# Editing a minibinder against methylated-DNA--protein-cysteine methyltransferase

The target was methylated-DNA--protein-cysteine methyltransferase from Echinodermata.

Target sequence: MMKSTNNAVRCSLQLLQLSTPIGPVKVTGCDQGIHEIKLTPTDKAPCGKLRSVTIDGEERKQDLSGPLKECLGWLESFFKDASSIASLPLPPLHMTGIKSGSFMDKVLHSMDDIVPVGKTITYKNLAIEMENPRAARAVGLAMARNPLPIVIPCHRVTSSDGTLNKYISGVCVKRWLLEHEGAI

Starting binder sequence: DEEEEELEKLERDFAEDWREFQEIYQELKNADDKKEKEELFQEAKFYAEIILEMLSHKSSSGNDEIKKLIKDPAKIVIKLLKKILDVYNQ

Here is the predicted structure of the unmutated complex.
Amino acid sequence: MMKSTNNAVRCSLQLLQLSTPIGPVKVTGCDQGIHEIKLTPTDKAPCGKLRSVTIDGEERKQDLSGPLKECLGWLESFFKDASSIASLPLPPLHMTGIKSGSFMDKVLHSMDDIVPVGKTITYKNLAIEMENPRAARAVGLAMARNPLPIVIPCHRVTSSDGTLNKYISGVCVKRWLLEHEGAI
Amino acid sequence: DEEEEELEKLERDFAEDWREFQEIYQELKNADDKKEKEELFQEAKFYAEIILEMLSHKSSSGNDEIKKLIKDPAKIVIKLLKKILDVYNQ
Repeated sequence: MMKSTNNAVRCSLQLLQLSTPIGPVKVTGCDQGIHEIKLTPTDKAPCGKLRSVTIDGEERKQDLSGPLKECLGWLESFFKDASSIASLPLPPLHMTGIKSGSFMDKVLHSMDDIVPVGKTITYKNLAIEMENPRAARAVGLAMARNPLPIVIPCHRVTSSDGTLNKYISGVCVKRWLLEHEGAI
Repeated sequence: DEEEEELEKLERDFAEDWREFQEIYQELKNADDKKEKEELFQEAKFYAEIILEMLSHKSSSGNDEIKKLIKDPAKIVIKLLKKILDVYNQ
């Protein structure tokens, strides 16, 4: 029997579908980390008072990769009590669409340290923290294209006048997250 | 349905990003101050990098229709980035 050589290395992706206080959330990841968190855009304020996260797709918790289990636990803790994540490590991240060492990679990996739970920062001040004080538009694009919302807290970035302008899932969800964190 | 919505979102996102990228370029062309030019060049570079990373990712994970849709957008972003490099280096 001729031995087959496998020269390709690819992530084996799992999809975790969740019902959350901010609506449906889809988490995609592999054995190395979380690739994407996809929120459902909406113009409606979240109206439920439930602080639980439930799996509503076909995945069973015991069949999840380590990173997906960690992400689920992190999200459960966050929605139950936002302050609890201040003492939790982030789940492992594997942002395969972002080149290591790029500007976007650096911005996204710096967010948790720069703007912890319960705090906000302006786009301008985030650009200053990234040592590129005039690059607020590039920071804004990085926030708009963040593959891991909530876990990487782009919702904590606000306009300089304090208004809630843009968010991946809509302004109502951004407001809910900030209020949930006690930041507003 | 989902595939059509993804294509429409991709088109809207690129149109918005392209317009803002062109604005950065126009500001760079019009800047007289050396520090301002350097800062605009860095912003333009970062902006283009983010756009191209997103397009590359969609190309590798998308179907044939998505790959075809993003081919021309990637080319015009690269072309403008080359112009930006030329303007900055003069």

All structures and binding outcomes described here were predicted by computation, and none was measured.

## The face opposite the target's arginines

The first trial combined the binder edits D13N, E20D, E39D and E43Q. D13 had formed a salt bridge with target R145, while E20 and E39 lay against target R137 and R134, respectively. E43 had touched target A135, paired with R137 and hydrogen-bonded to the backbone of R137 and A138.

The variant was predicted to bind much more weakly than its parent, the best design so far. The binder shifted, N13 lost steady contact, D20 only grazed R137, and D39 and Q43 moved toward target N132. Removing carboxylates that had faced arginines probably contributed, although no single edit could be blamed.

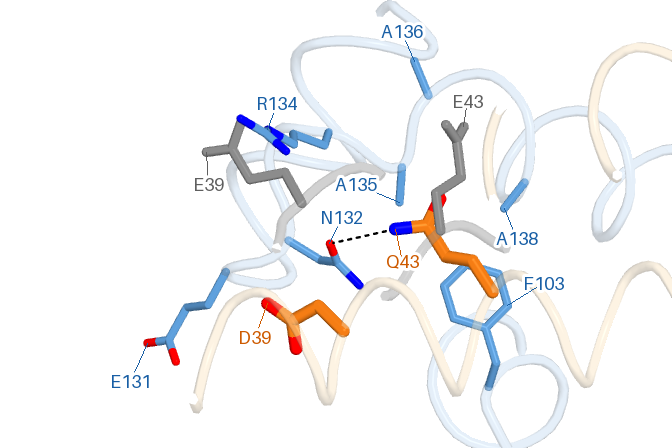
Binder edits E43Q and E39D near target N132, R134, A135 and A138, with old side chains in gray, new ones in orange and target residues in blue. Only one of the repeated predictions is pictured each time, with dashes for its possible hydrogen bonds; the description keeps to bonds found in a majority of the models.

The second trial made E27W alone, at a binder glutamate in helix 1 that had formed a salt bridge with target R137. The predicted effect was strongly negative, and no reliable binding arrangement emerged. Tryptophan cannot supply the lost charge, and its bulk may also have been hard to accommodate.

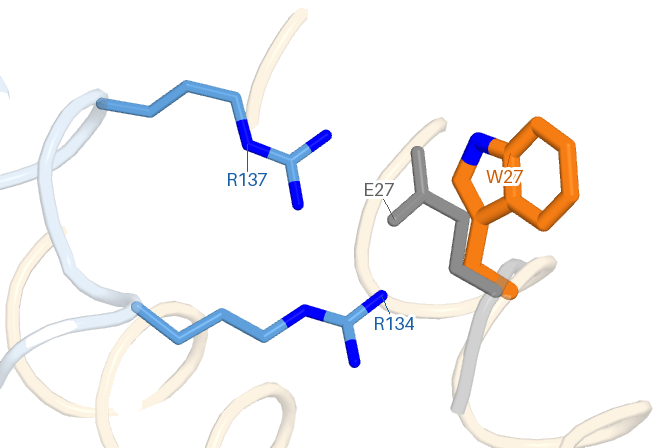
E27W laid onto the parent's pose, beside target R134 and R137.

The third trial took just E20D and E43Q, altering binder residues that had both contacted target R137. This variant was expected to be a far weaker binder and could not be placed with confidence. The pair therefore did harm even without the other edits of the first trial, plausibly because shortening one acid and neutralizing another left R137 less well matched.

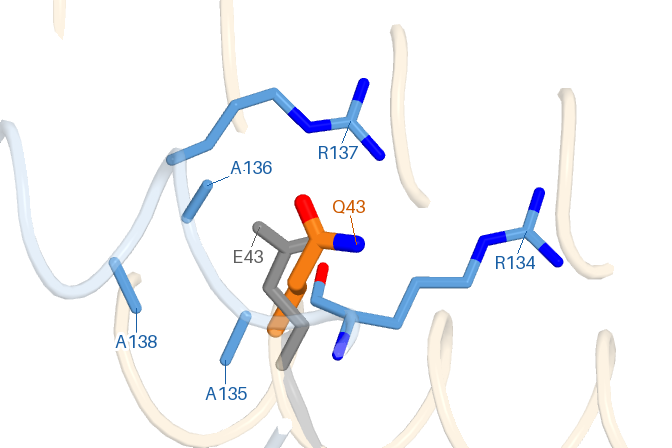
E43Q laid onto the parent's pose, near target A135, R137 and A138.

The fourth trial introduced D13L, E36D, E49T and M54D. Binder D13 and M54 had both met target R145, binder E36 had paired with target R134, and binder E49 had brushed target F103.

These edits were predicted to destabilize the complex greatly. The binder shifted, and L13, D36 and T49 made no lasting contacts. D54 did form a salt bridge with R145, but this apparently could not offset the lost pairings and the loss of E43's hydrogen bond to the R137 backbone.

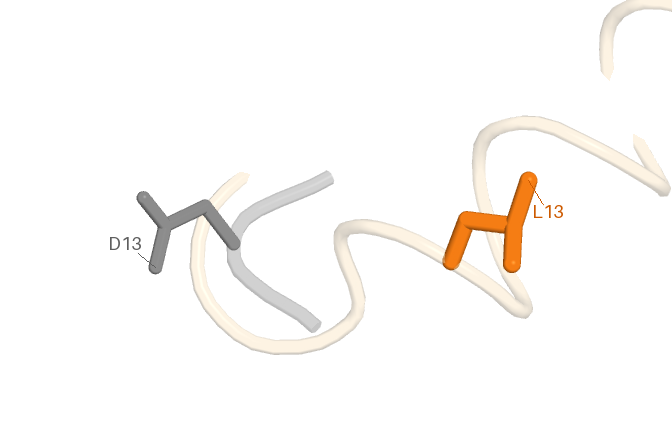
D13L with the old binder laid onto the new pose, where no target residue is close enough to be drawn.

## Helix 2 and its surroundings

The fifth trial combined E27L, E39F, F46R and E53R. In the parent, E27 paired with target R137 and E39 touched target R134, while F46 rested against target F103 and N132, and E53 hydrogen-bonded to target S102.

Much weaker binding was predicted, and the binder docked differently. L27 still touched R137, but F39 now occupied the hydrophobic patch of target F103, M104, L141 and A142. R46 lay near the like charge of target R145, and R53 had no stable partner. Trading acids for nonpolar and basic residues probably suited this arginine-rich surface poorly.

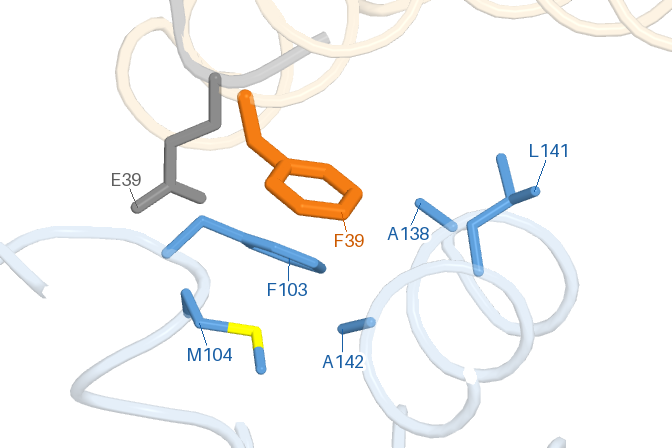
E39F with the old binder laid onto the new pose, among target F103, M104, A138, L141 and A142.

The sixth trial made F46L and S60Q in helix 2. Binder F46 had contacted target F103 and N132, whereas S60 had no steady partner. The variant was predicted to bind more tightly and became the parent.

L46 kept the same neighbors, Q60 lightly touched target N6, and binder E43 lost its hydrogen bond to the A138 backbone. Leucine may have fitted more easily beside F103 while preserving nonpolar contact, but the contacts did not clearly explain the gain or show which edit produced it.

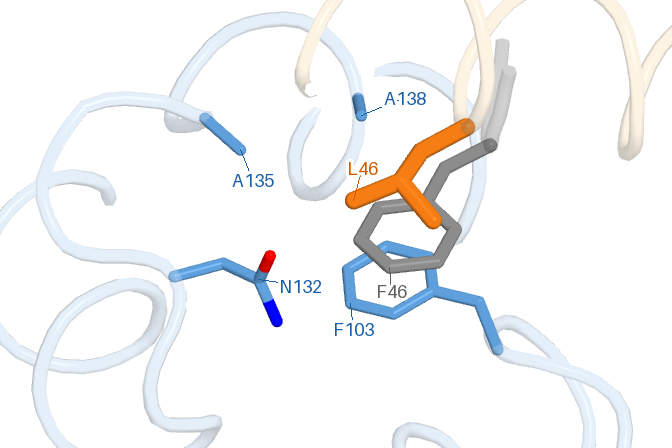
F46L beside target F103, N132, A135 and A138.

The seventh trial tested E39F and H57N. In the new parent, binder E39 formed a salt bridge with target R134, and H57 lay against target G97. The predicted effect was negative. Both replacements kept their neighbors, but phenylalanine could not pair ionically with R134. That loss was a plausible cause, though H57N may have contributed.

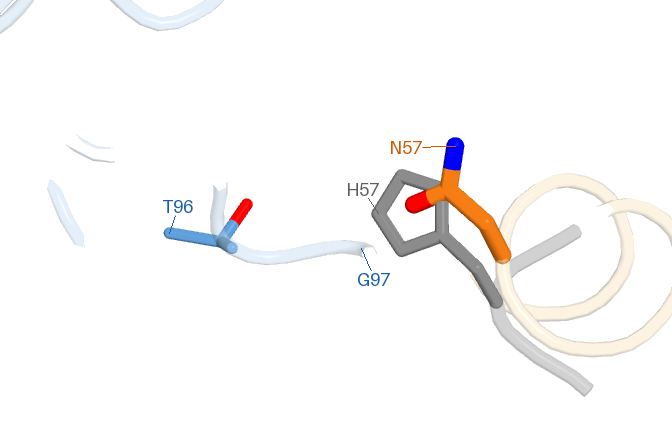
H57N next to target T96 and G97.

## Helix 3

The eighth trial made the single edit A74Y, at a binder position with no sustained target contact. The result was expected to be a stronger binder, and the edit was carried forward. Y74 also stayed clear of the target, so the contacts offered no explanation. An indirect effect on the binder's own fold was possible but was not established.

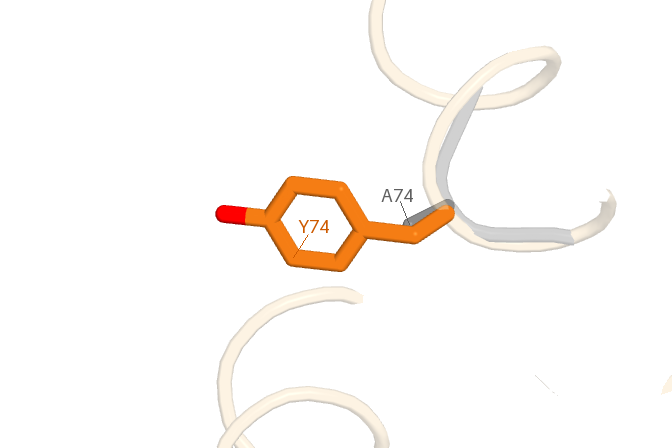
A74Y, with no target residue close enough to be drawn.

## The surface from R137 to the G97 loop

The ninth trial paired E27V with E43D. Both binder glutamates had formed salt bridges with target R137, and E43 had also touched target A135 and hydrogen-bonded to the R137 backbone.

The pair was predicted to destabilize the complex severely. V27 lost contact, while D43 hydrogen-bonded to the backbone of R137 and A138 but formed no salt bridge. Binder E20 gained one with R137, apparently without compensating. Aspartate's shorter reach suggested that side-chain length mattered at position 43, although its effect could not be separated from that of E27V.

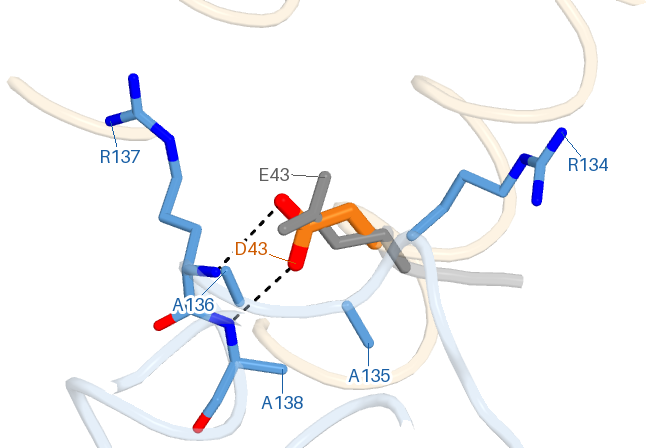
E43D near target A135, R137 and A138.

The tenth trial introduced Y47F, M54H, S56G and H57F along helix 2. Binder Y47 had touched target R137, A138 and L141, M54 had touched R145, and H57 had touched G97. S56 had no steady contact. Tighter binding was predicted, and this variant became the parent.

F47 retained R137 and L141, H54 stayed against R145, and G56 skimmed G97. F57 found new partners in target E36 and P147. Elsewhere, binder E16 gained a salt bridge with R145, while I50 reached target A138 and E53 reached target I98. An aromatic ring against proline and closer seating of the helix could both have helped, but credit belonged to the set.

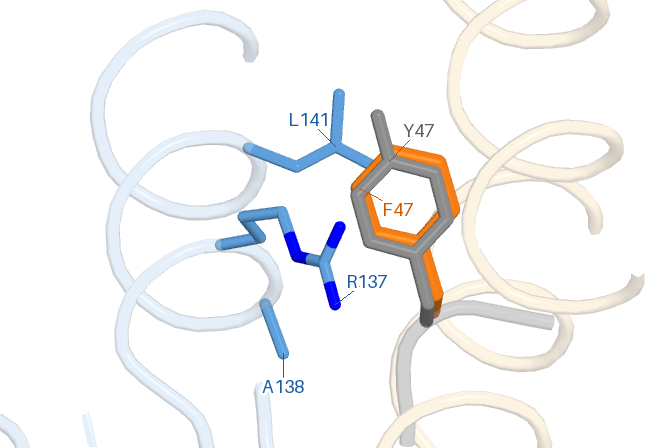
Y47F beside target R137, A138 and L141.

The eleventh trial combined E43I and I50W. Binder E43 had engaged both the side chain and backbone of target R137, and I50 had sat among target F103, M104, A138, L141 and A142. The variant was expected to be a far weaker binder, and its placement was unreliable. Isoleucine could not reproduce glutamate's polar bonds, and tryptophan was probably too large for the space that I50 filled.

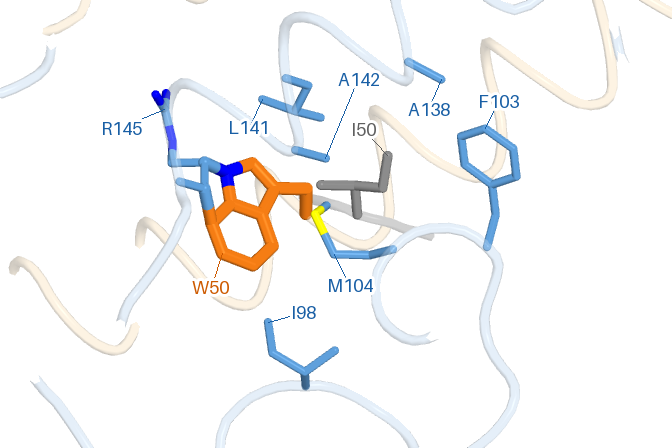
I50W among target F103, M104, A138, L141 and A142.

The twelfth trial made D13H and F47Y. Binder D13 had held target R145 through a salt bridge and a backbone hydrogen bond, while F47 had contacted target R137 and L141. Predicted binding was essentially unchanged, and the parent was retained.

H13 kept the hydrogen bond and its contact with R145 but lost the salt bridge. Y47 regained target A138, and binder E20 paired with R137. Either both edits were tolerated or their effects canceled, so the charge at position 13 did not appear indispensable in this parent.

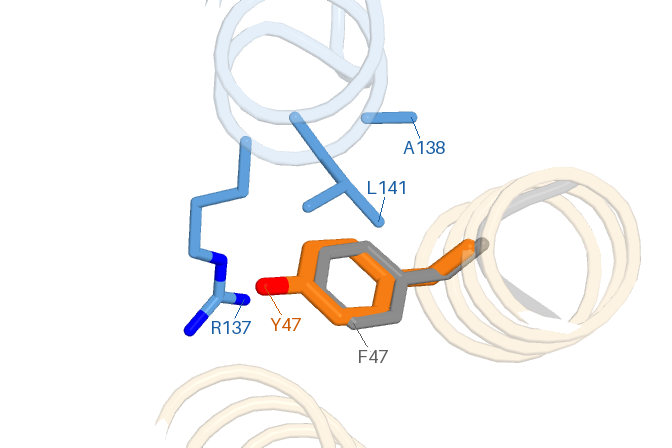
F47Y beside target R137, A138 and L141.

The thirteenth trial brought together D13N, I24W, E53K and F57I. Binder D13 had engaged target R145, I24 had touched R137, and F57 had rested against target E36 and P147. E53 had contacted target I98 and hydrogen-bonded to S102 and the K99 backbone.

The predicted effect was strongly negative, with no dependable model of the complex. Lysine's side chain cannot accept hydrogen bonds as glutamate's does, and tryptophan may have crowded R137, but the cause remained unresolved.

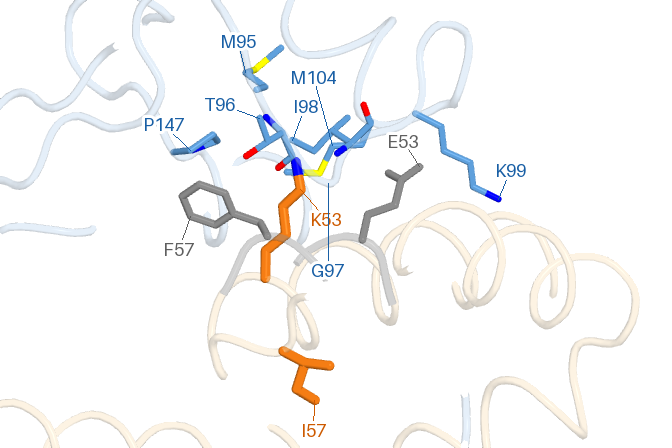
E53K and F57I laid onto the parent's pose, near target G97, I98, K99 and P147.

The fourteenth trial tested E43V, E53Q, H54N and F57L. These binder positions had contacted, respectively, target A135 and R137, the I98 to S102 loop, R145, and target E36 and P147. The variant was predicted to bind much more weakly.

Q53 preserved the loop hydrogen bonds, and N54 still touched R145. L57 kept P147 but exchanged target E36 for G97 and I98. V43 made only glancing contact with target R134 and A135, making the loss of E43's polar bonds a likely contributor.

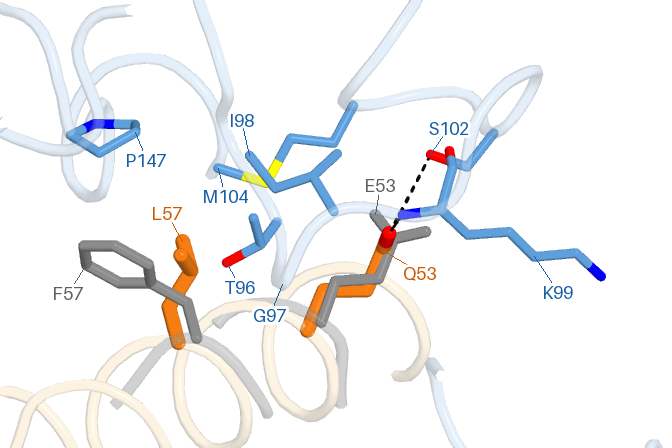
E53Q and F57L near target G97, I98, K99, S102 and P147.

The fifteenth trial isolated E43I, replacing the binder glutamate that had bonded to the side chain and backbone of target R137. This edit was predicted to destabilize the complex. I43 only brushed target R134 and R137, and binder I24 lost R137, although L46 gained target A138.

A nonpolar side chain seemed unable to replace glutamate at this polar site. The penalty was smaller than in the eleventh trial, which had the same parent, implying that I50W had added harm there.

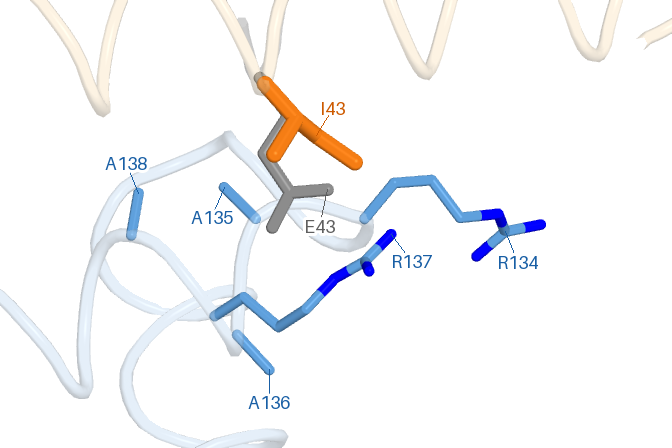
E43I near target R134, A135, R137 and A138.

The sixteenth trial made E53A alone. Binder E53 had touched target I98 and hydrogen-bonded to S102 and the K99 backbone. The variant was expected to be a weaker binder. A53 contacted target I98 and M104 but made neither hydrogen bond, suggesting that nonpolar contact could not substitute for polar attachment to this loop.

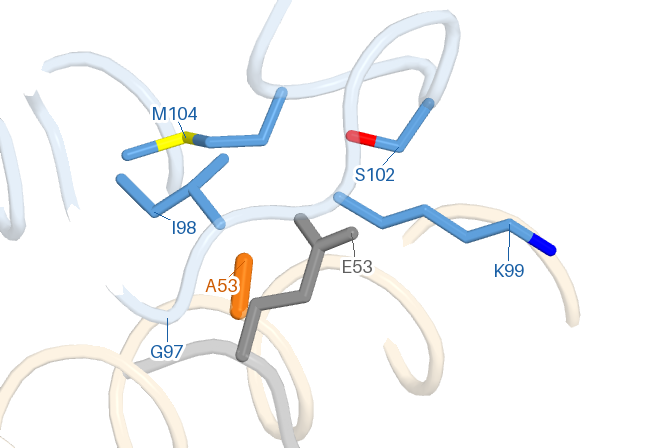
E53A near target I98, K99, S102 and M104.

## The interface as a whole

The best design came from the tenth trial and carried F46L, Y47F, M54H, S56G, H57F, S60Q and A74Y. It was predicted to bind much more tightly than the starting design, with a confidently modelled interface.

Final binder sequence: DEEEEELEKLERDFAEDWREFQEIYQELKNADDKKEKEELFQEAKLFAEIILEHLGFKSQSGNDEIKKLIKDPYKIVIKLLKKILDVYNQ

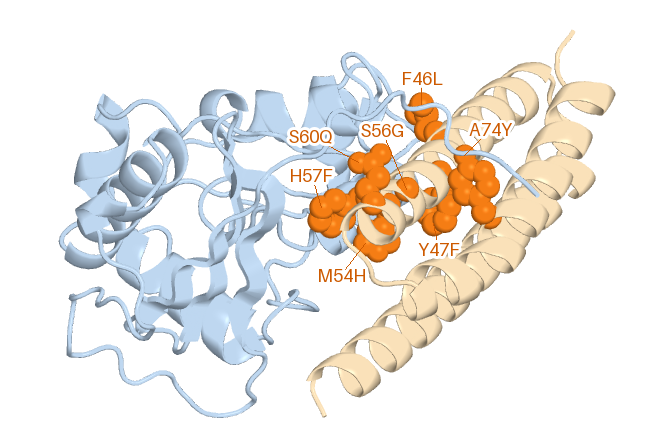
The final complex, with the target in pale blue, the binder in pale orange and side chains that differ from the start as orange spheres.

The predictions favored a binder with a compact hydrophobic center bordered by acids. At the center, binder L46, F47 and I50 covered target F103, M104, A138, L141 and A142. Position 47 appeared to accept either phenylalanine or tyrosine, whereas position 50 seemed to need a nonpolar side chain smaller than tryptophan.

Single edits gave the clearest support for glutamate at binder positions 27 and 43, facing target R137, and for a hydrogen-bond acceptor at position 53, facing the K99 to S102 loop. With less direct evidence, the predictions also favored binder E39 opposite target R134, acids at positions 13, 16 and 17 around R145, and F57 against P147. Binder H54 lay against R145 and Q60 hydrogen-bonded to target T96, while Y74 helped for reasons the interface did not reveal.

The changes to avoid, on these predictions, were shortening or neutralizing the acids around R137, stripping the polar group from position 53, crowding the hydrophobic center and bringing positive charge toward the target's arginines.